An antibody Fv against a DUF1758 domain-containing protein

The binder covers a patch of helix, loop and strand on a DUF1758 domain-containing protein from the spider Trichonephila clavata, a surface where hydrophobic and charged side chains lie close together. All structures and binding effects described here come from computer prediction, and none from laboratory measurement.

Target sequence: MESLRSWKLKRVGLRTSFMKTANVLKAELANVGFSVELVHEKFTKLQSVYSDIKILDEKILDLLAEVGKALESDIANEIENREVYSDDFITLSRQVSERLRISEEMDVEIKLNQGSSVSRDGIKQYRLLKIELKKFDGELINWLPF

Starting design: VH: QVQLQQSGPELVRPGASVKMSCKASGYSFTFYFIHWVKQRPGQALEWIGMILLDFGLKTLNQKFRGKATLNVDKSSNTAYMQLSSLTSEDSAVYYCARGDRYMDYWGQGTTLTVSS VL: DIQMTQSPASLSASVGETVTITCRASENVNNFLTWYQQKQGKSPQLLVYNADKLGEGVPSRFSGSGSGTQFSLKINSLQPEDFGGYFCQHSGSNPATFGGGTKLEVK

Folding the sequences together gives this model.
């Protein structure tokens, strides 16, 4: 019981950090001066904080199951409450992917019209961020409830 | 061919609201920002804001908070801008434009005249 | 907000001349500087993006240069269709802002 309260309190702190990072990332995605490097930095931080939240989510759920007096409704409520953050992370990951695709299409369309190759720096930053998005997709699928 | 077709001219009284449209066509999807720009004679153009046709990504120039509202209808590939509490200072040509960091295609403009 | 100072505000030139228009940003905008042309009664059209890249279908007599805070648009061997308005725009941060414009007139 003391461990459960302590872990829940730590999770509140991590969830607050998640929301602050998400808000900064949302603002940068809507910045006309959009920086792929800054988006990559903030998305990487968001993934790290979210991963830490998932670790605590698992420990809290396991403890609830071990108490032996936990109701099915307590477990269902725990799962529902965590879905708010997983849904936000999924939405934000899609927004990052959409923003990167716009940037790539603008570069490819204009380069083809001028007869030159696509910018290597733009492709490199886009590729790095795509790799991070793929890591998230794999992790999220492994942790989603049935 | 990419086209942005804007709604026709508006003549309105002070204190009213107006809603302008920008219908996109000639590109595969609504995956570009739509920017809105104000042009008054003898003044620099002013960036109002931008919206991705996914409602999750939009921003306004702080100068236009409380004045402009940006929306989109994905089913018709149409972006909307509403201007409220109109004054003579809102009389201008308003453009929509497609792009990201820069605007590669512009609509023909909507002329707004606010007159008593 | 980053202010764009564009000069000259007005410029007279003859067909065949070479002209240069400048923009200064109040803060570093890297290479996120765009040039547009706007003819009387028409919407703007893209000329140059990322300081020095030509837009689709833009003649090679147009060229952009600069980075950081100092930018130029050069038009070599002016043609009759080049007379009109020219604007710079930064996209280094929100809000994007425009230069005051240059009216290029035939002499």
């Amino acid at each position: 019981m003391e461990s459960l309260r302590s872990w829940k309190l730590k999770r509140v702190g991590l969830r607050t950090s998640f929301m602050k990072t998400a808000n900064v990332l949302k603002a940068e995605l809507a910045n006309v001066g959009f920086s792929v490097e800054l988006v990559h930095e903030k998305f990487t931080k968001l993934q790290s904080v979210y991963s830490d939240i998932k670790i605590l989510d698992e420990k809290i759920l396991d403890l609830l199951a071990e108490v032996g007096k936990a109701l099915e409704s307590d477990i269902a409520n725990e799962i529902e409450n965590r879905e708010v953050y997983s849904d936000d992370f999924i939405t934000l990951s899609r927004q990052v992917s959409e923003r990167l695709r716009i940037s790539e299409e603008m570069d490819v369309e204009i380069k083809l019209n001028q007869g030159s190759s696509v910018s290597r720096d733009g492709i490199k930053q886009y590729r790095l961020l795509k790799i991070e998005l793929k890591k998230f997709d794999g992790e999220l699928i492994n942790w989603l409830p049935f | 061919q990419v086209q942005l077709q804007q709604s026709g001219p508006e003549l309105v009284r002070p204190g009213a609201s107006v809603k302008m449209s920008c219908k996109a066509s000639g590109y595969s999807f609504t995956f570009y920002f739509i920017h809105w720009v104000k042009q008054r004679p003898g003044q620099a153009l002013e960036w109002i804001g931008m919206i991705l046709l996914d409602f999750g990504l939009k921003t306004l120039n702080q100068k236009f908070r409380g004045k402009a509202t940006l929306n989109v209808d994905k089913s018709s590939n149409t972006a909307y801008m509403q201007l409220s509490s109109l004054t003579s200072e809102d009389s201008a040509v308003y453009y929509c434009a497609r792009g990201d960091r820069y605007m590669d295609y512009w609509g023909q403009g909507t002329t707004l005249t606010v007159s008593s | 907000d980053i202010q764009m100072t564009q000069s000259p505000a007005s410029l007279s030139a003859s067909v065949g001349e070479t002209v240069t228009i400048t923009c200064r940003a109040s803060e570093n905008v890297n290479n996120f500087l765009t040039w547009y042309q706007q003819k009387q009664g028409k919407s703007p059209q893209l000329l140059v993006y990322n300081a020095d890249k030509l837009g689709e279908g833009v003649p090679s007599r147009f060229s952009g240069s600069g980075s950081g805070t100092q930018f130029s648009l050069k038009i070599n061997s002016l043609q009759p269709e080049d007379f009109g308005g020219y604007f710079c725009q930064h996209s280094g941060s929100n809000p994007a802002t425009f230069g005051g414009g240059t009216k290029l007139e035939v002499k």

Numbering runs sequentially along each chain, not by an antibody scheme. Residues labelled heavy-chain or light-chain are the binder's, and all others are the target's. Each candidate is built from, and compared with, the parent sequence, the best design so far.

1. Relative to the parent sequence, heavy-chain L57I with light-chain G92F strengthens the predicted association with the target. In CDR-H2, leucine lies against target Leu29 and Gln95; isoleucine keeps both and adds Ala30 and Arg99. In CDR-L3, glycine only grazes Gly33, whereas phenylalanine rests on Lys111 and Gly115 and hydrogen-bonds to Lys111 through its own backbone. Both replacements plausibly bury more surface, though their shares cannot be separated. Both are carried forward.

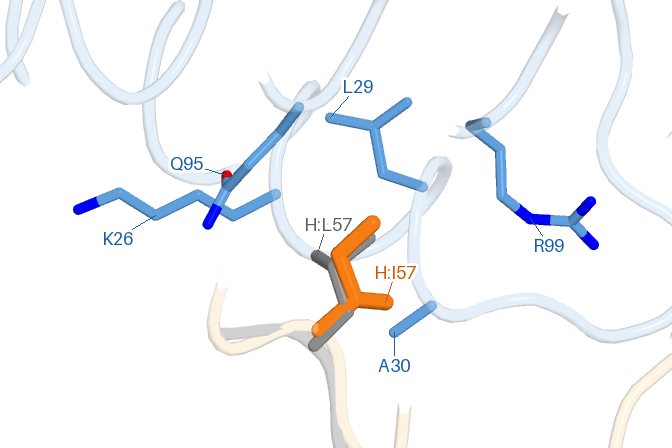
Heavy-chain L57I among target Leu29, Ala30, Gln95 and Arg99, with the old side chain gray, the new one orange and target residues blue. The close-ups each come from a single predicted structure, whose polar contacts are dashed; the discussion ignores those that don't recur across predictions.

2. Heavy-chain Y102A with light-chain N31P is predicted to be highly unfavorable for binding. The CDR-H3 tyrosine covers target Met106 and Val108 and hydrogen-bonds to the Met106 backbone, while the CDR-L1 asparagine bonds to Glu109. The candidate has no reliable modelled placement. Alanine lacks the ring and hydroxyl, and proline donates no hydrogen bond and constrains the loop, so either could be responsible. The parent sequence stays.

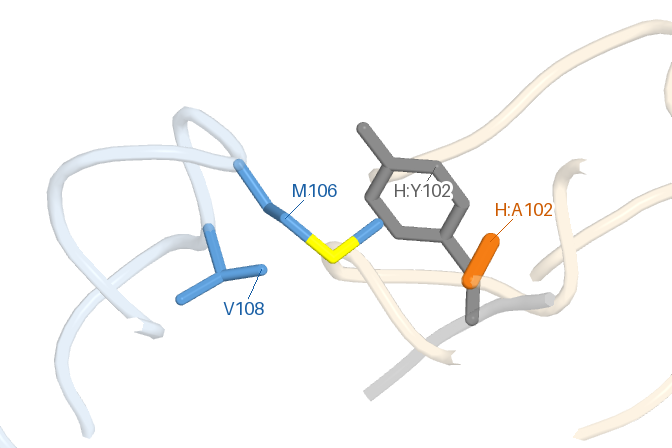
Heavy-chain Y102A, laid onto the parent's pose beside target Met106 and Val108.

3. According to the prediction, heavy-chain F31R makes the binder better at holding the target. The CDR-H1 phenylalanine simply leans on target Arg101. Arginine keeps that contact, adds a backbone hydrogen bond to it and forms a salt bridge with Glu98. Two positive charges now sit close together, but the acidic residues on this helix probably compensate. The replacement joins the parent sequence.

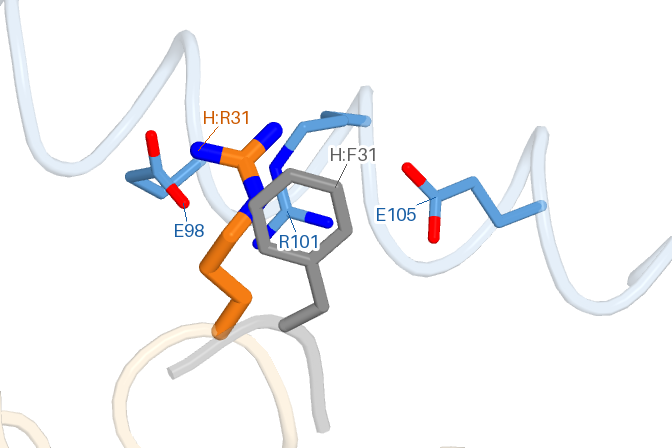
Heavy-chain F31R with target Glu98, Arg101 and Glu105.

4. Incorporating heavy-chain T59W and light-chain N30E is expected to reduce affinity sharply. The CDR-H2 threonine sits against target Ala30, and the CDR-L1 asparagine follows Gly115 to Ser117, bonding to the backbone of Gly115 and Ser116. No dependable complex emerges for the candidate. Tryptophan may be too bulky, and glutamate cannot donate hydrogen bonds as an amide does. Neither is kept.

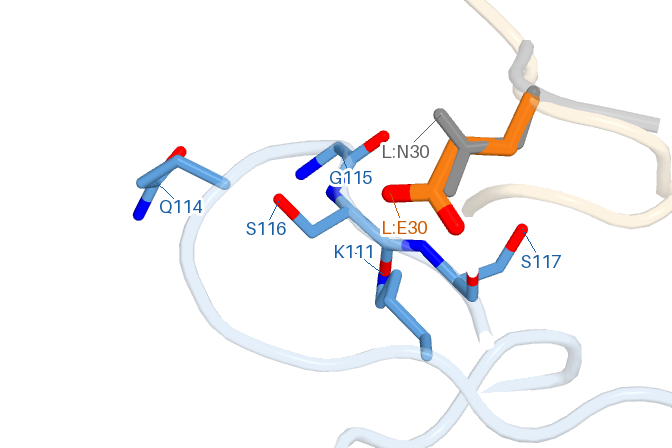
Light-chain N30E, laid onto the parent's pose near target Gly115, Ser116 and Ser117.

5. The variant with heavy-chain G99L and light-chain N31Q probably binds the target far worse, by prediction. The CDR-H3 glycine only brushes target Ile102 and Met106, and the asparagine now simply rests on Glu109. The candidate's position on the target is uncertain. Leucine may crowd the base of CDR-H3 or alter a shape that glycine permits, though the longer glutamine could also contribute. Both are dropped.

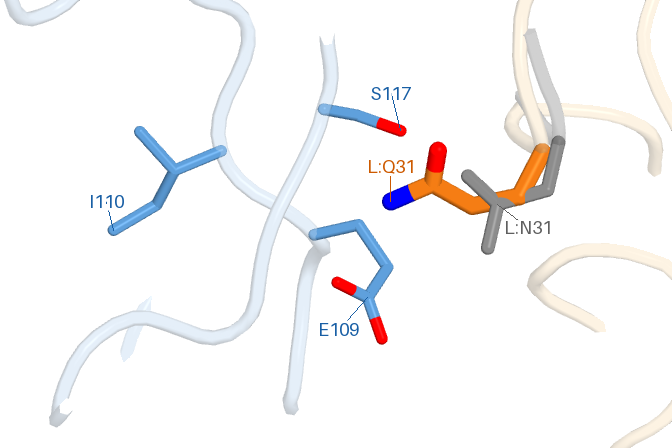
Light-chain N31Q, laid onto the parent's pose near target Glu109, Ile110 and Ser117.

6. Compared with the parent sequence, heavy-chain M50T greatly weakens the predicted association. The CDR-H2 methionine reaches target Ala30 and Val32, while threonine makes no lasting contact. Heavy-chain Arg101 picks up contacts with Val32 and Gly33 but also comes near the like-charged Arg99. This lone replacement suggests that the small hydrophobic patch needs a long nonpolar side chain. Methionine stays.

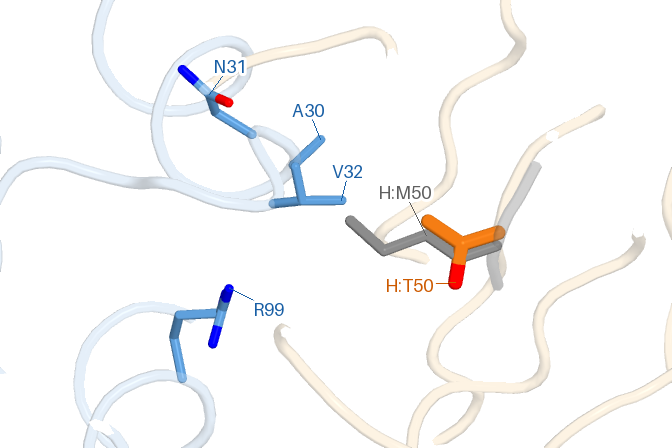
Heavy-chain M50T with target Ala30, Asn31, Val32 and Arg99.

7. Heavy-chain F33E/I57L is computed to be very unfavorable for binding. The CDR-H1 phenylalanine lies on target Arg99 and Ile102, and the isoleucine on Ala30 and Gln95. The candidate cannot be placed with confidence. Since the starting design tolerates leucine, suspicion falls on glutamate, which would put a charge against nonpolar Ile102, but this pair cannot prove it. The parent sequence is unchanged.

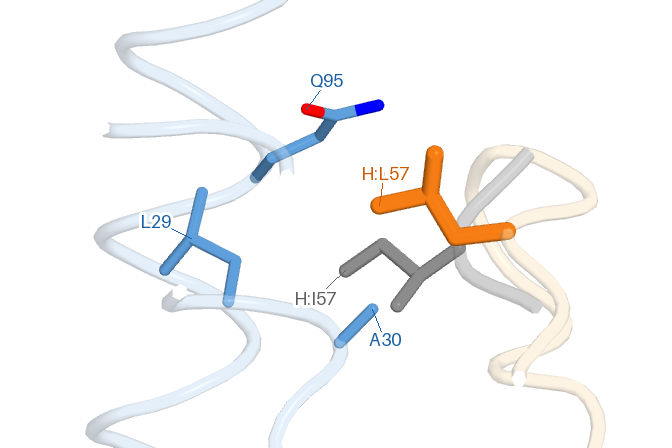
Heavy-chain I57L, laid onto the parent's pose beside target Leu29, Ala30 and Gln95.

8. In the prediction, heavy-chain F29I/F55H makes the binder better at holding the target. Heavy-chain position 29, in CDR-H1, makes no steady contact with either side chain. In CDR-H2, phenylalanine touches target Arg94, Gln95 and Glu98, while histidine merely skims Gln95. Elsewhere, light-chain Asn31 regains its bond to Glu109 and light-chain Asn30 loses one to Ser116. The contacts do not explain the gain. Both replacements are carried forward.

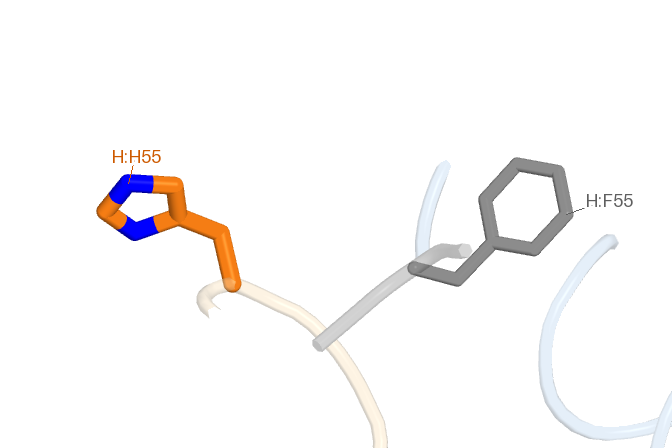
Heavy-chain F55H, with the old binder laid onto the new pose and no target residue close enough to draw.

9. Incorporating light-chain N31K/Y49N is expected to leave affinity essentially unaltered. The asparagine's hydrogen bond to target Glu109 disappears, as do the framework tyrosine's bond and packing with Asp107. Neither new side chain engages the target consistently, although light-chain Asn50 now rests on Glu109 in place of bonding to Asp107. The lost contacts therefore seem dispensable. With no gain, the parent sequence stays.

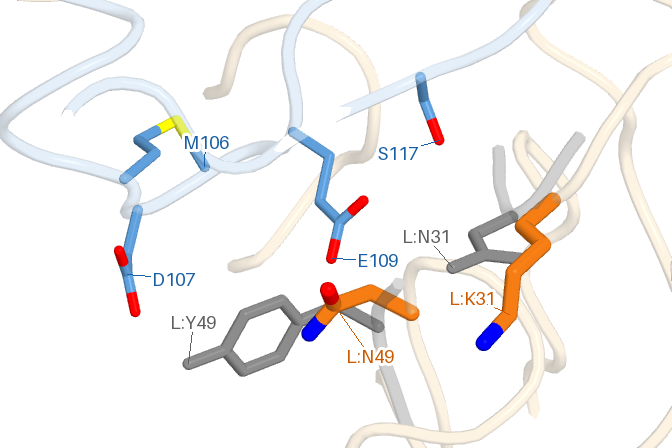
Light-chain N31K/Y49N near target Met106, Asp107, Glu109 and Ser117.

10. The light-chain F92R variant probably binds worse, as modelled. Phenylalanine lies on target Lys111 and Gly115, but arginine instead forms a salt bridge with Glu28 and bonds to the Gly33 backbone. The binder shifts, and heavy-chain Met50 and Ile57 lose Ala30 and Leu29 respectively. The new charge pairing apparently does not repay the lost packing. Phenylalanine is retained.

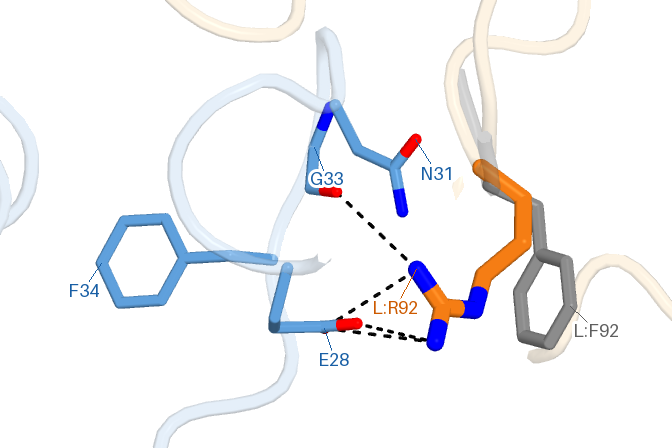
Light-chain F92R with target Glu28, Asn31, Gly33 and Phe34, the old binder laid onto the new pose.

11. Relative to the parent sequence, heavy-chain Y32D with light-chain N30H markedly weakens the predicted association. The CDR-H1 tyrosine bonds to target Glu105 and rests on Met106; aspartate barely reaches Ile102 and Met106, and may be repelled by Glu105. Histidine loses the asparagine's hold on Gly115 to Ser117. CDR-H3 also gives up backbone bonds to Met106 and Glu109. The blame cannot be divided, and neither is kept.

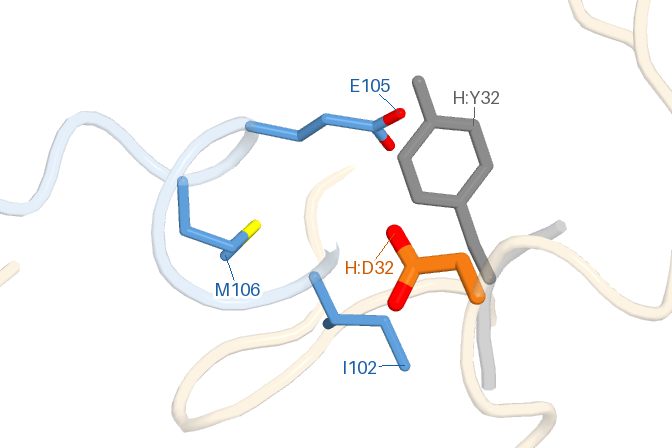
Heavy-chain Y32D with target Ile102, Glu105 and Met106.

12. Light-chain N94T is predicted to be unfavorable for binding. This CDR-L3 asparagine bonds to the backbone of target Ala30 and Val32 and also engages Asn31. Threonine still bonds to Asn31 and Val32 but misses Ala30, while heavy-chain Met50, Ile57 and Thr59 lose contacts with Ala30 or Leu29. The longer amide seems to seat this helix end against both chains. Asparagine stays.

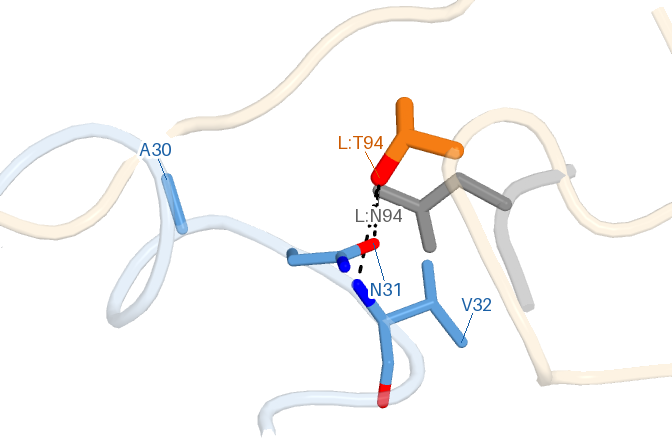
Light-chain N94T with target Ala30, Asn31 and Val32.

13. According to the prediction, heavy-chain Y102L with light-chain F32L makes the binder much worse at holding the target. The tyrosine's grip on target Met106 and Val108 vanishes, along with the CDR-L1 phenylalanine's contacts with Glu109, Lys111 and Ser117. Neither leucine touches the target steadily, and heavy-chain Arg101 loses Val108 and Glu109. Hydrophobicity alone seems unable to replace a ring's reach at one or both sites. Both are discarded.

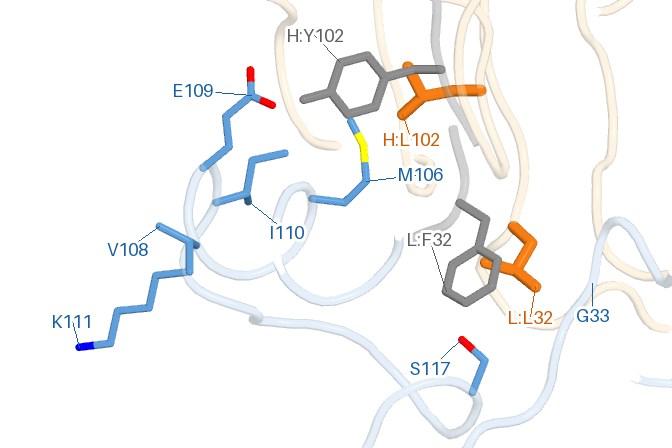
Light-chain F32L and heavy-chain Y102L near target Met106, Val108, Glu109, Lys111 and Ser117.

14. Incorporating heavy-chain Y102D and light-chain N30G is expected to reduce affinity severely. Aspartate would bring a charge to nonpolar target Met106 and Val108, which tyrosine covers, and glycine removes the amide that bonds to the Gly115 backbone. No trustworthy placement results. Every candidate altering either position fares far worse, but always with a second replacement present. The parent sequence stays.

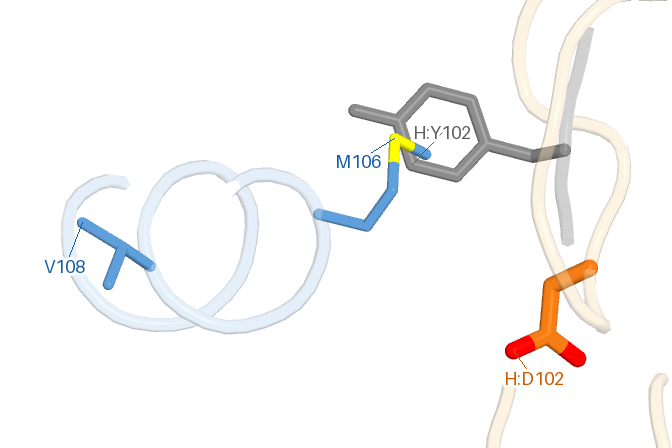
Heavy-chain Y102D, laid onto the parent's pose beside target Met106 and Val108.

The best design overall is candidate 8, which carries heavy-chain F29I/F31R/F55H/L57I and light-chain G92F. It is predicted to bind far better than the start, with a confidently modelled interface.

Final design: VH: QVQLQQSGPELVRPGASVKMSCKASGYSITRYFIHWVKQRPGQALEWIGMILLDHGIKTLNQKFRGKATLNVDKSSNTAYMQLSSLTSEDSAVYYCARGDRYMDYWGQGTTLTVSS VL: DIQMTQSPASLSASVGETVTITCRASENVNNFLTWYQQKQGKSPQLLVYNADKLGEGVPSRFSGSGSGTQFSLKINSLQPEDFGGYFCQHSFSNPATFGGGTKLEVK

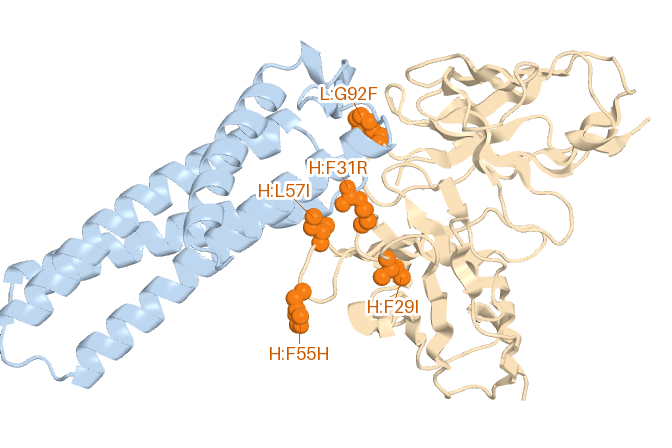
The whole final complex, with the target pale blue, the binder pale orange and side chains that differ from the start as orange spheres.

The predictions favor a binder that covers the target's hydrophobic spots and pairs with the polar groups around them. Single replacements give the clearest guidance: long, nonpolar methionine at heavy-chain 50 for Ala30 and Val32, an amide at light-chain 94 for the adjoining backbone, a ring rather than arginine at light-chain 92 for Lys111 and Gly115, and arginine at heavy-chain 31, whose salt bridge is with Glu105 in the final model.

Paired replacements, less conclusively, support aromatic heavy-chain Tyr32, Phe33 and Tyr102 over Ile102, Met106 and Val108, with light-chain Phe32 and Asn30 along the strands. They also favor keeping heavy-chain Ile57, a small heavy-chain Thr59 and heavy-chain Gly99. Heavy-chain Asp100 pairs with Arg99 but is never varied, while light-chain Asn31 and Tyr49 appear more forgiving. The predictions argue against shortening side chains that reach nonpolar patches, swapping interface rings for acids, and gaining a salt bridge at the cost of established packing.